# Nanobody designs against a nucleotidyltransferase domain-containing protein

Target, from the Rhizobium/Agrobacterium group: MTLEERIADAISKAITVTGTMASMDVEILVIGSLAEGRFQEHSDLDFLVRHCPQHLIYAIEGKIEDIVHPFKFDVVYENEIPAHRLDRFTRHAIDARELAERDLPTLGR

Starting nanobody (numbered sequentially, like the target): QVQLVETGGGLVQPGGSLRLSCTASGFIFDWFPMTWYRQAPGKQRELVAVIGSSGRRTNYTDSVRGRFTISRDNTKNMVYLQMNSLKPEDTAVYYCNVYGNNSWGQGTQVTVSS

In silico complex, binder last:
Amino acid sequence: MTLEERIADAISKAITVTGTMASMDVEILVIGSLAEGRFQEHSDLDFLVRHCPQHLIYAIEGKIEDIVHPFKFDVVYENEIPAHRLDRFTRHAIDARELAERDLPTLGR
Amino acid sequence: QVQLVETGGGLVQPGGSLRLSCTASGFIFDWFPMTWYRQAPGKQRELVAVIGSSGRRTNYTDSVRGRFTISRDNTKNMVYLQMNSLKPEDTAVYYCNVYGNNSWGQGTQVTVSS
Repeated sequence: MTLEERIADAISKAITVTGTMASMDVEILVIGSLAEGRFQEHSDLDFLVRHCPQHLIYAIEGKIEDIVHPFKFDVVYENEIPAHRLDRFTRHAIDARELAERDLPTLGR
Repeated sequence: QVQLVETGGGLVQPGGSLRLSCTASGFIFDWFPMTWYRQAPGKQRELVAVIGSSGRRTNYTDSVRGRFTISRDNTKNMVYLQMNSLKPEDTAVYYCNVYGNNSWGQGTQVTVSS
């Protein structure tokens, strides 16, 4: 699997995560190397949860794991980020569907 | 599971036109970019065109830019490829797919011959 194919797989899985989470009233965005356009062969999928019903906090991670396998992933909850660090996590945060639109021009394989 | 059915291929003379259609199911169509690929005999499958989930953004491989137009109808779960000014080099089996998916339909044969 080429790096381009791995990136496409990652983005596709991130879209599925976004949709599955939305059906549960969970708002989730992509952050990290995938969002910033510097994804590499051993990169993780990183997510930012902006809204999550209280009864689903941490429970959603099992569903995310099932979707993104075999990628490793991390989840950051926005309400757990100290205010002085918030910009670092949110500056490049992007909906996975918008990320796919942004990266269309590369014509990856 | 993702299902893809391509239609609209055929035999056409150089300079002619064809419109390919793709019916897609088994996923939430509106959420994903869609693609057209082609594979000529003895060659690797190559990306031809891509269209964003809303249909507003498109891109093309250089050899078809200006001649081919990808479009989609999200109400019908359909993707199209309008192929104009066809050349013998465009002869291939054409496949649609969901961005990032590695499963393929049967494809549709396009043959450009004088």

All structures were modelled, and their effects on binding were predicted rather than measured.

## Design 1: Trp31Tyr and Asn102Tyr

Predicted binding with Trp31Tyr and Asn102Tyr improved greatly. In CDR1, Trp31 had rested against target Ile15, Gly19 and Arg97; tyrosine kept these and added Thr18. In CDR3, Asn102 had only grazed target Met1, whereas tyrosine lay against target Glu5.

Elsewhere, binder Tyr99 reached target Asp103, and binder Arg57 lost its hydrogen bond to the target's Glu101 backbone. The new rings may have covered the helical surface better, though neither swap could be credited alone. This design became the template.

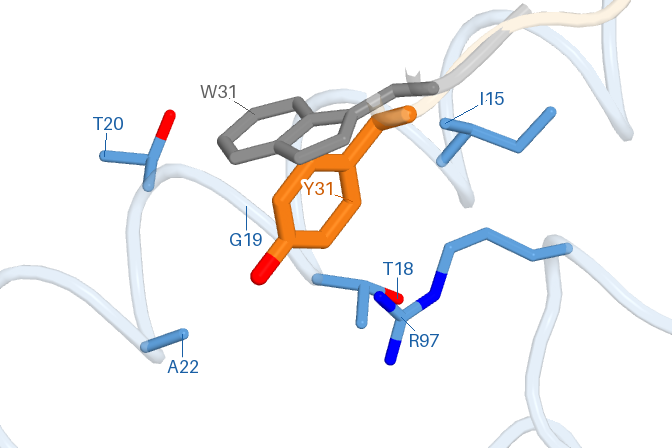
Trp31Tyr beside target Ile15, Thr18, Gly19 and Arg97, with the old side chain gray, the new one orange and target residues blue. Only one of the repeated predictions is pictured each time, with dashes for its possible hydrogen bonds; the discussion ignores those that don't recur across predictions.

## Design 2: Tyr31Leu and Val50Thr

In the models, Tyr31Leu with Val50Thr appeared to compromise binding severely. No reliable complex emerged. Leucine removed the flat ring lying near target Gly19, and threonine put a hydroxyl where CDR2's Val50 had met target Leu104. Either could have spoiled the nonpolar fit.

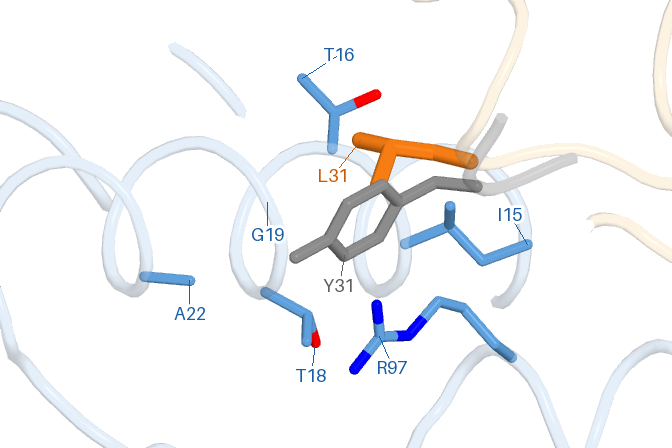
Tyr31Leu near target Ile15, Thr18, Gly19 and Arg97.

## Design 3: Tyr102Glu

The binder bearing Tyr102Glu was predicted to stick far worse than the template. Where the neutral ring had rested against target Glu5, there was now a second negative charge. Repulsion was the likely cause.

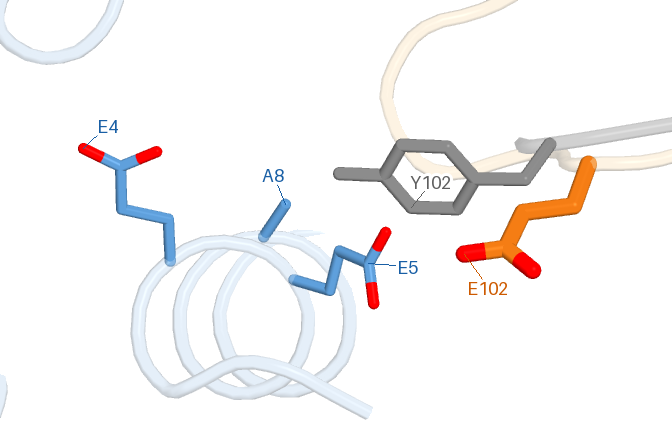
Tyr102Glu near target Glu4, Glu5 and Ala8.

## Design 4: Pro33Phe and Tyr99Phe

Computed binding after Pro33Phe and Tyr99Phe deteriorated sharply. The binder's position became uncertain. Pro33, in CDR1, had sat against target Ala100 and Leu104. Tyr99, in CDR3, had touched target Ala8, Ile11, Ala100 and Asp103, hydrogen-bonding to the last. Crowding at position 33 and loss of the tyrosine hydroxyl were both plausible causes.

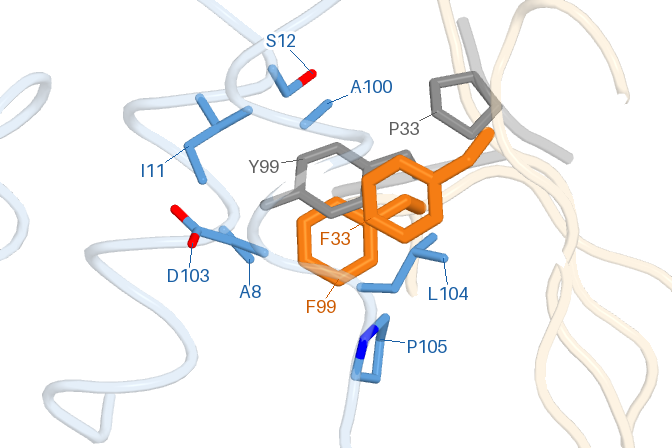
Pro33Phe and Tyr99Phe among target Ala8, Ile11, Ala100, Asp103 and Leu104.

## Design 5: Phe32Gly and Arg57Leu

Versus the template, Phe32Gly with Arg57Leu was expected to bind much worse. The model could not settle on an arrangement. Glycine removed the CDR1 ring that had covered target Ser12 and Ile15, while leucine could not reproduce the salt bridge from CDR2's Arg57 to target Glu101. Either loss might have mattered.

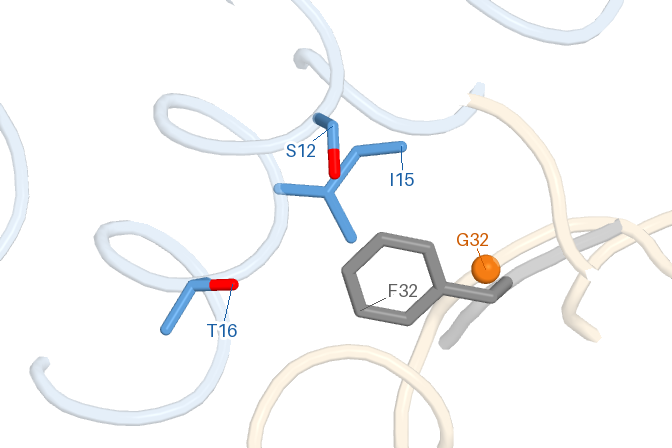
Phe32Gly near target Ser12, Ile15 and Thr16.

## Design 6: Ile28Thr

I read the prediction for Ile28Thr as a large loss for binding. Ile28, in CDR1, had leaned on target Gly19, but threonine made no lasting contact, and binder Val50 also parted from target Leu104. Glycine leaves a helix's backbone exposed, and the smaller, more polar threonine probably covered that spot poorly.

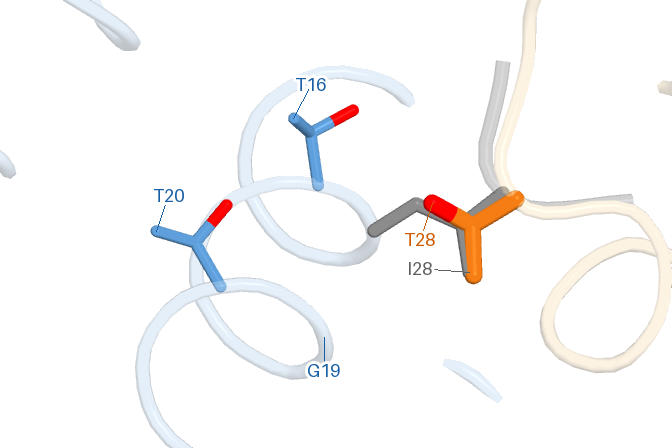
Ile28Thr near target Thr16, Gly19 and Thr20.

## Design 7: Ser53Ile

Predicted binding with Ser53Ile held. This CDR2 position kept its backbone hydrogen bond to target Glu101, and isoleucine added contact with target Arg97 and Glu101. A bond made by the main chain can survive a new side chain, which may explain the tolerance. The template kept serine.

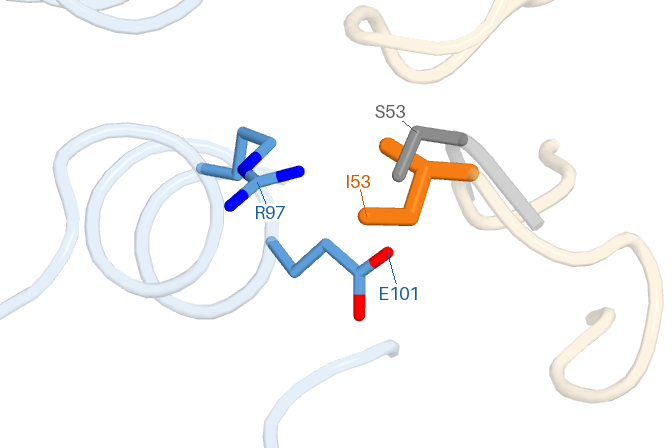
Ser53Ile beside target Arg97 and Glu101.

## Design 8: Phe32Tyr and Asn59Pro

By the calculations, Phe32Tyr with Asn59Pro appeared to weaken binding greatly. Tyr32 kept phenylalanine's contacts with target Ser12 and Ile15 and added hydrogen bonds to target Ser12 and Thr16. Pro59, in CDR2, touched target Leu107 as asparagine had. These contacts did not explain the drop; proline may have strained the backbone, or the new hydroxyl may have been costly to bury.

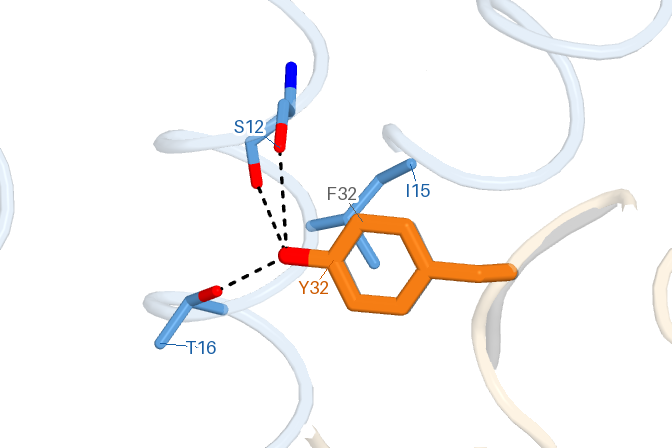
Phe32Tyr beside target Ser12, Ile15 and Thr16.

## Design 9: Tyr99Ser and Tyr102Lys

The binder carrying Tyr99Ser and Tyr102Lys was predicted to hold the target far less well than the template. It found no dependable placement. Serine was probably too short to replace the ring between target Ala8, Ile11 and Ala100. Lysine might in principle complement target Glu5, but its own effect could not be separated.

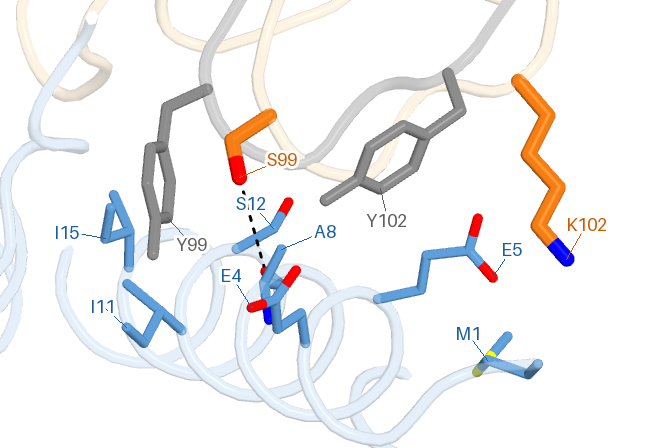
Tyr99Ser and Tyr102Lys near target Glu5, Ala8 and Ile11.

## Design 10: Tyr99His and Tyr102Val

Modelled binding after Tyr99His and Tyr102Val fell steeply. His99 only brushed target Ala8, Ile11 and Ser12, giving up tyrosine's contacts with target Ala100 and Asp103. Val102 lost touch with target Glu5. Both side chains were shorter, and together they seemed to leave CDR3 with little grip.

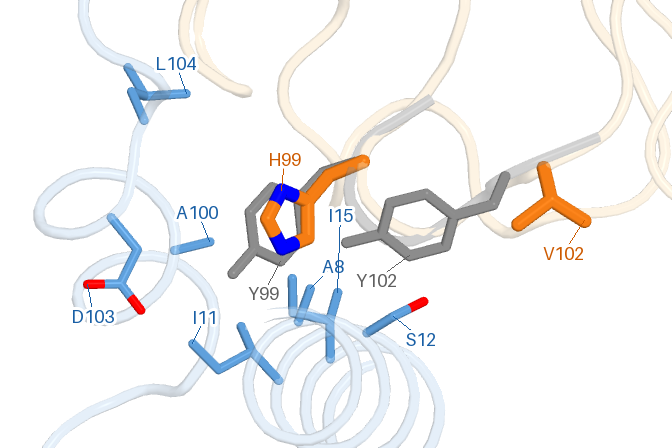
Tyr99His and Tyr102Val, shown with target Ala8, Ile11, Ser12, Ala100 and Asp103.

## Design 11: Tyr31Met and Tyr99Lys

Compared with the template, Tyr31Met with Tyr99Lys was computed to bind far worse. The complex could not be modelled with confidence. Flexible chains replaced the rings that had lain against target Gly19 and Arg97 (position 31) and target Ala8 and Ile11 (position 99). Either swap could have cost a shaped, nonpolar contact.

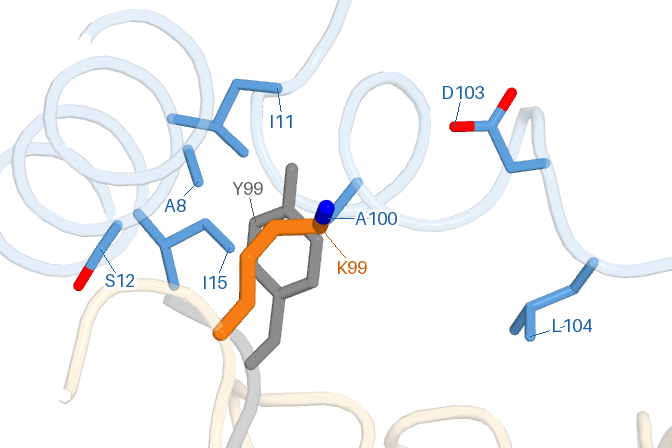
Tyr99Lys among target Ala8, Ile11, Ala100 and Asp103.

## Design 12: Tyr102Leu

As I saw it, Tyr102Leu made little difference to predicted binding. Leucine only skimmed target Met1 and Glu5, where tyrosine had rested on Glu5, and binder Val50 lost contact with target Leu104. A ring thus seemed optional here, suggesting that glutamate's earlier problem was its charge. The template kept tyrosine.

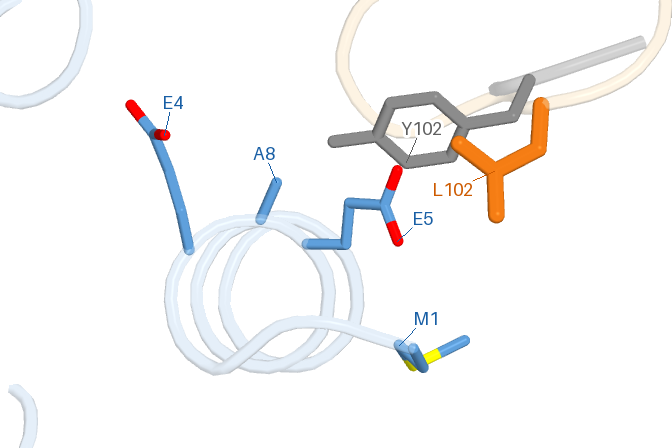
Tyr102Leu near target Met1 and Glu5.

## Design 13: Ser54Asp

Predicted binding with Ser54Asp improved. Neither serine nor aspartate at this CDR2 position touched the target consistently, and the binder's framework Leu47 lost contact with target Pro105. The contacts did not account for the gain, although an effect on loop shape was possible. This design became the template, carrying Tyr31, Asp54 and Tyr102.

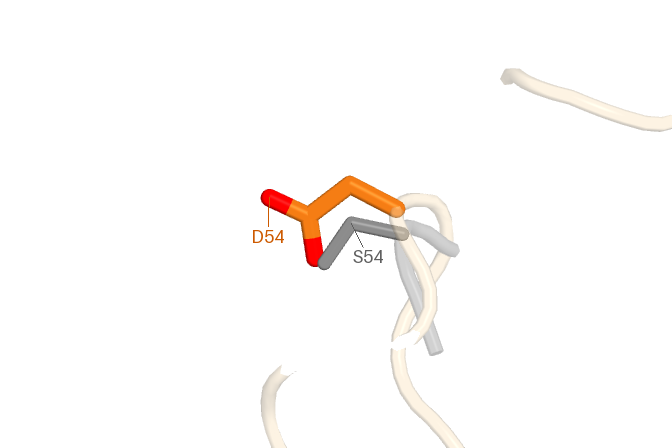
Ser54Asp, with no target residue close enough to be drawn.

## Design 14: Pro33Ile

In the predictions, Pro33Ile appeared to be neutral. Isoleucine retained proline's contacts with target Ala100 and Leu104 and added target Glu101. A modest aliphatic side chain seemed sufficient for this largely nonpolar patch. Proline stayed in the template.

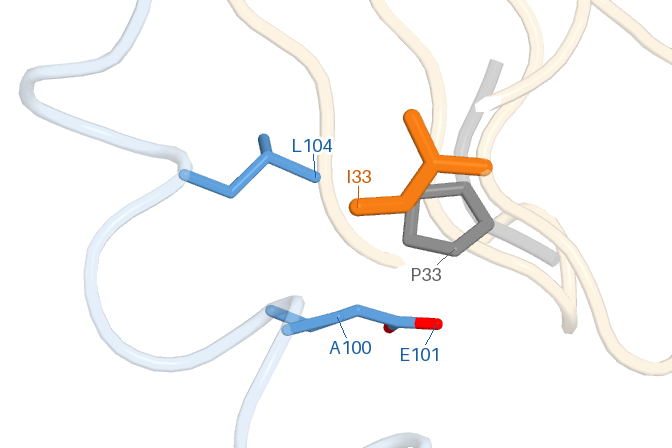
Pro33Ile beside target Ala100, Glu101 and Leu104.

## Design 15: Tyr31Glu

The binder bearing Tyr31Glu was expected to stick much more weakly than the template. Glutamate formed a salt bridge with target Arg97 but abandoned the ring's contacts with target Thr18 and Gly19. The ion pair apparently could not make up for uncovering the helix.

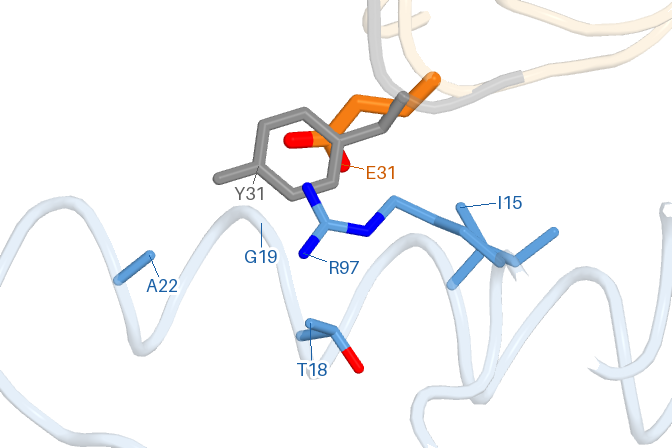
Tyr31Glu near target Thr18, Gly19 and Arg97.

## Design 16: Ile28Thr

Computed binding after Ile28Thr, now on the Asp54 template, deteriorated greatly. Isoleucine had touched target Thr16 and Gly19, and threonine held neither. The same result on both templates supported a need for nonpolar reach here.

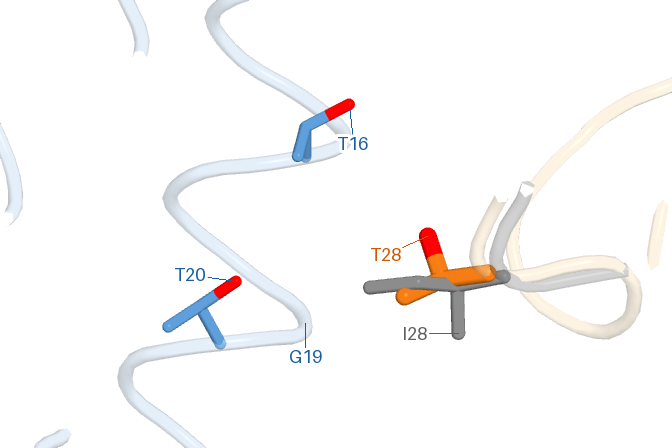
Ile28Thr beside target Thr16, Gly19 and Thr20.

## Design 17: Tyr99Lys

Versus the template, Tyr99Lys alone was predicted to bind far worse. Lysine still touched target Ala8 and Ile11, and it gained a backbone hydrogen bond to target Ser12 and a salt bridge to target Asp103. However, it lost target Ala100. A broad ring probably filled the space between the helices better than a thin, charged chain.

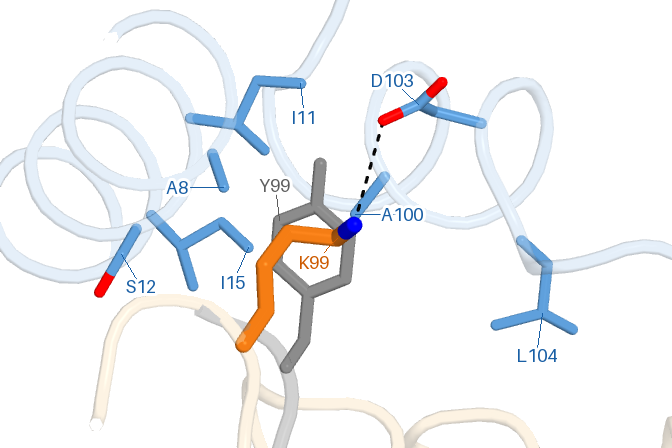
Tyr99Lys beside target Ala8, Ile11, Ser12, Ala100 and Asp103.

## Design 18: Phe32Asp and Asn59Thr

I took Phe32Asp with Asn59Thr to be a heavy loss for predicted binding. No trustworthy binding mode was found. Aspartate put a charge where phenylalanine had covered target Ser12 and Ile15. Threonine replaced an asparagine that had touched target Thr106 and Leu107 and hydrogen-bonded to the Thr106 backbone. Either change might have been responsible.

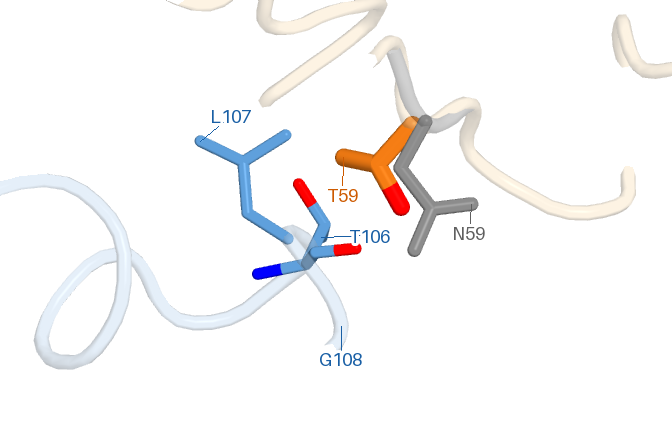
Asn59Thr, laid onto the earlier design's pose, near target Thr106 and Leu107.

## The resulting binder

Design 13, with Trp31Tyr, Ser54Asp and Asn102Tyr, was the best overall. Its interface was modelled with confidence, and it was predicted to bind far better than the starting nanobody.

Final sequence: QVQLVETGGGLVQPGGSLRLSCTASGFIFDYFPMTWYRQAPGKQRELVAVIGSDGRRTNYTDSVRGRFTISRDNTKNMVYLQMNSLKPEDTAVYYCNVYGNYSWGQGTQVTVSS

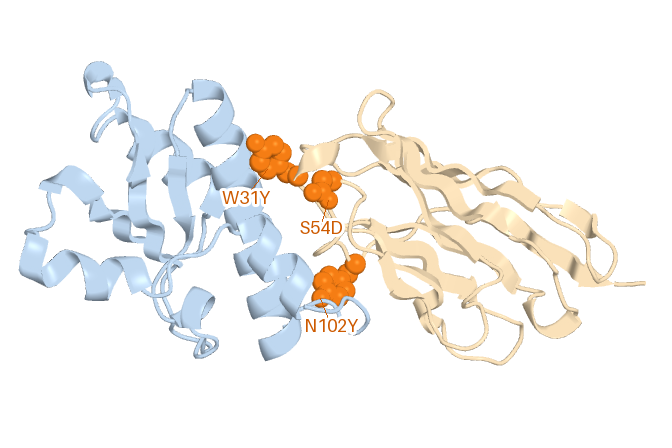
The whole final complex, with the target pale blue, the binder pale orange and side chains that differ from the start as orange spheres.

## What the predictions favored

The predictions favored nonpolar and aromatic cover along the target helix spanning Glu5 to Gly19. Binder Ile28 and Tyr31 lay near target Gly19, and binder Tyr99 bridged target Ala8 and Ile11 to Ala100. Each of these positions had a single swap that sharply lowered predicted binding. Binder Phe32, against target Ile15, also looked worth keeping, though it was only changed in pairs.

Binder Val50 and Asn59 met the target's Leu104 to Leu107 loop, and binder Arg57 formed salt bridges with target Glu98 and Glu101; none was tested alone. There was more latitude at binder positions 33 (proline or isoleucine), 53 (serine or isoleucine) and 102 (tyrosine or leucine). Asp54 was favored for reasons that remained unclear.

The models argued against a negative charge beside target Glu5, a small polar residue at binder position 28, and trading the ring at binder position 31 or 99 for a salt bridge.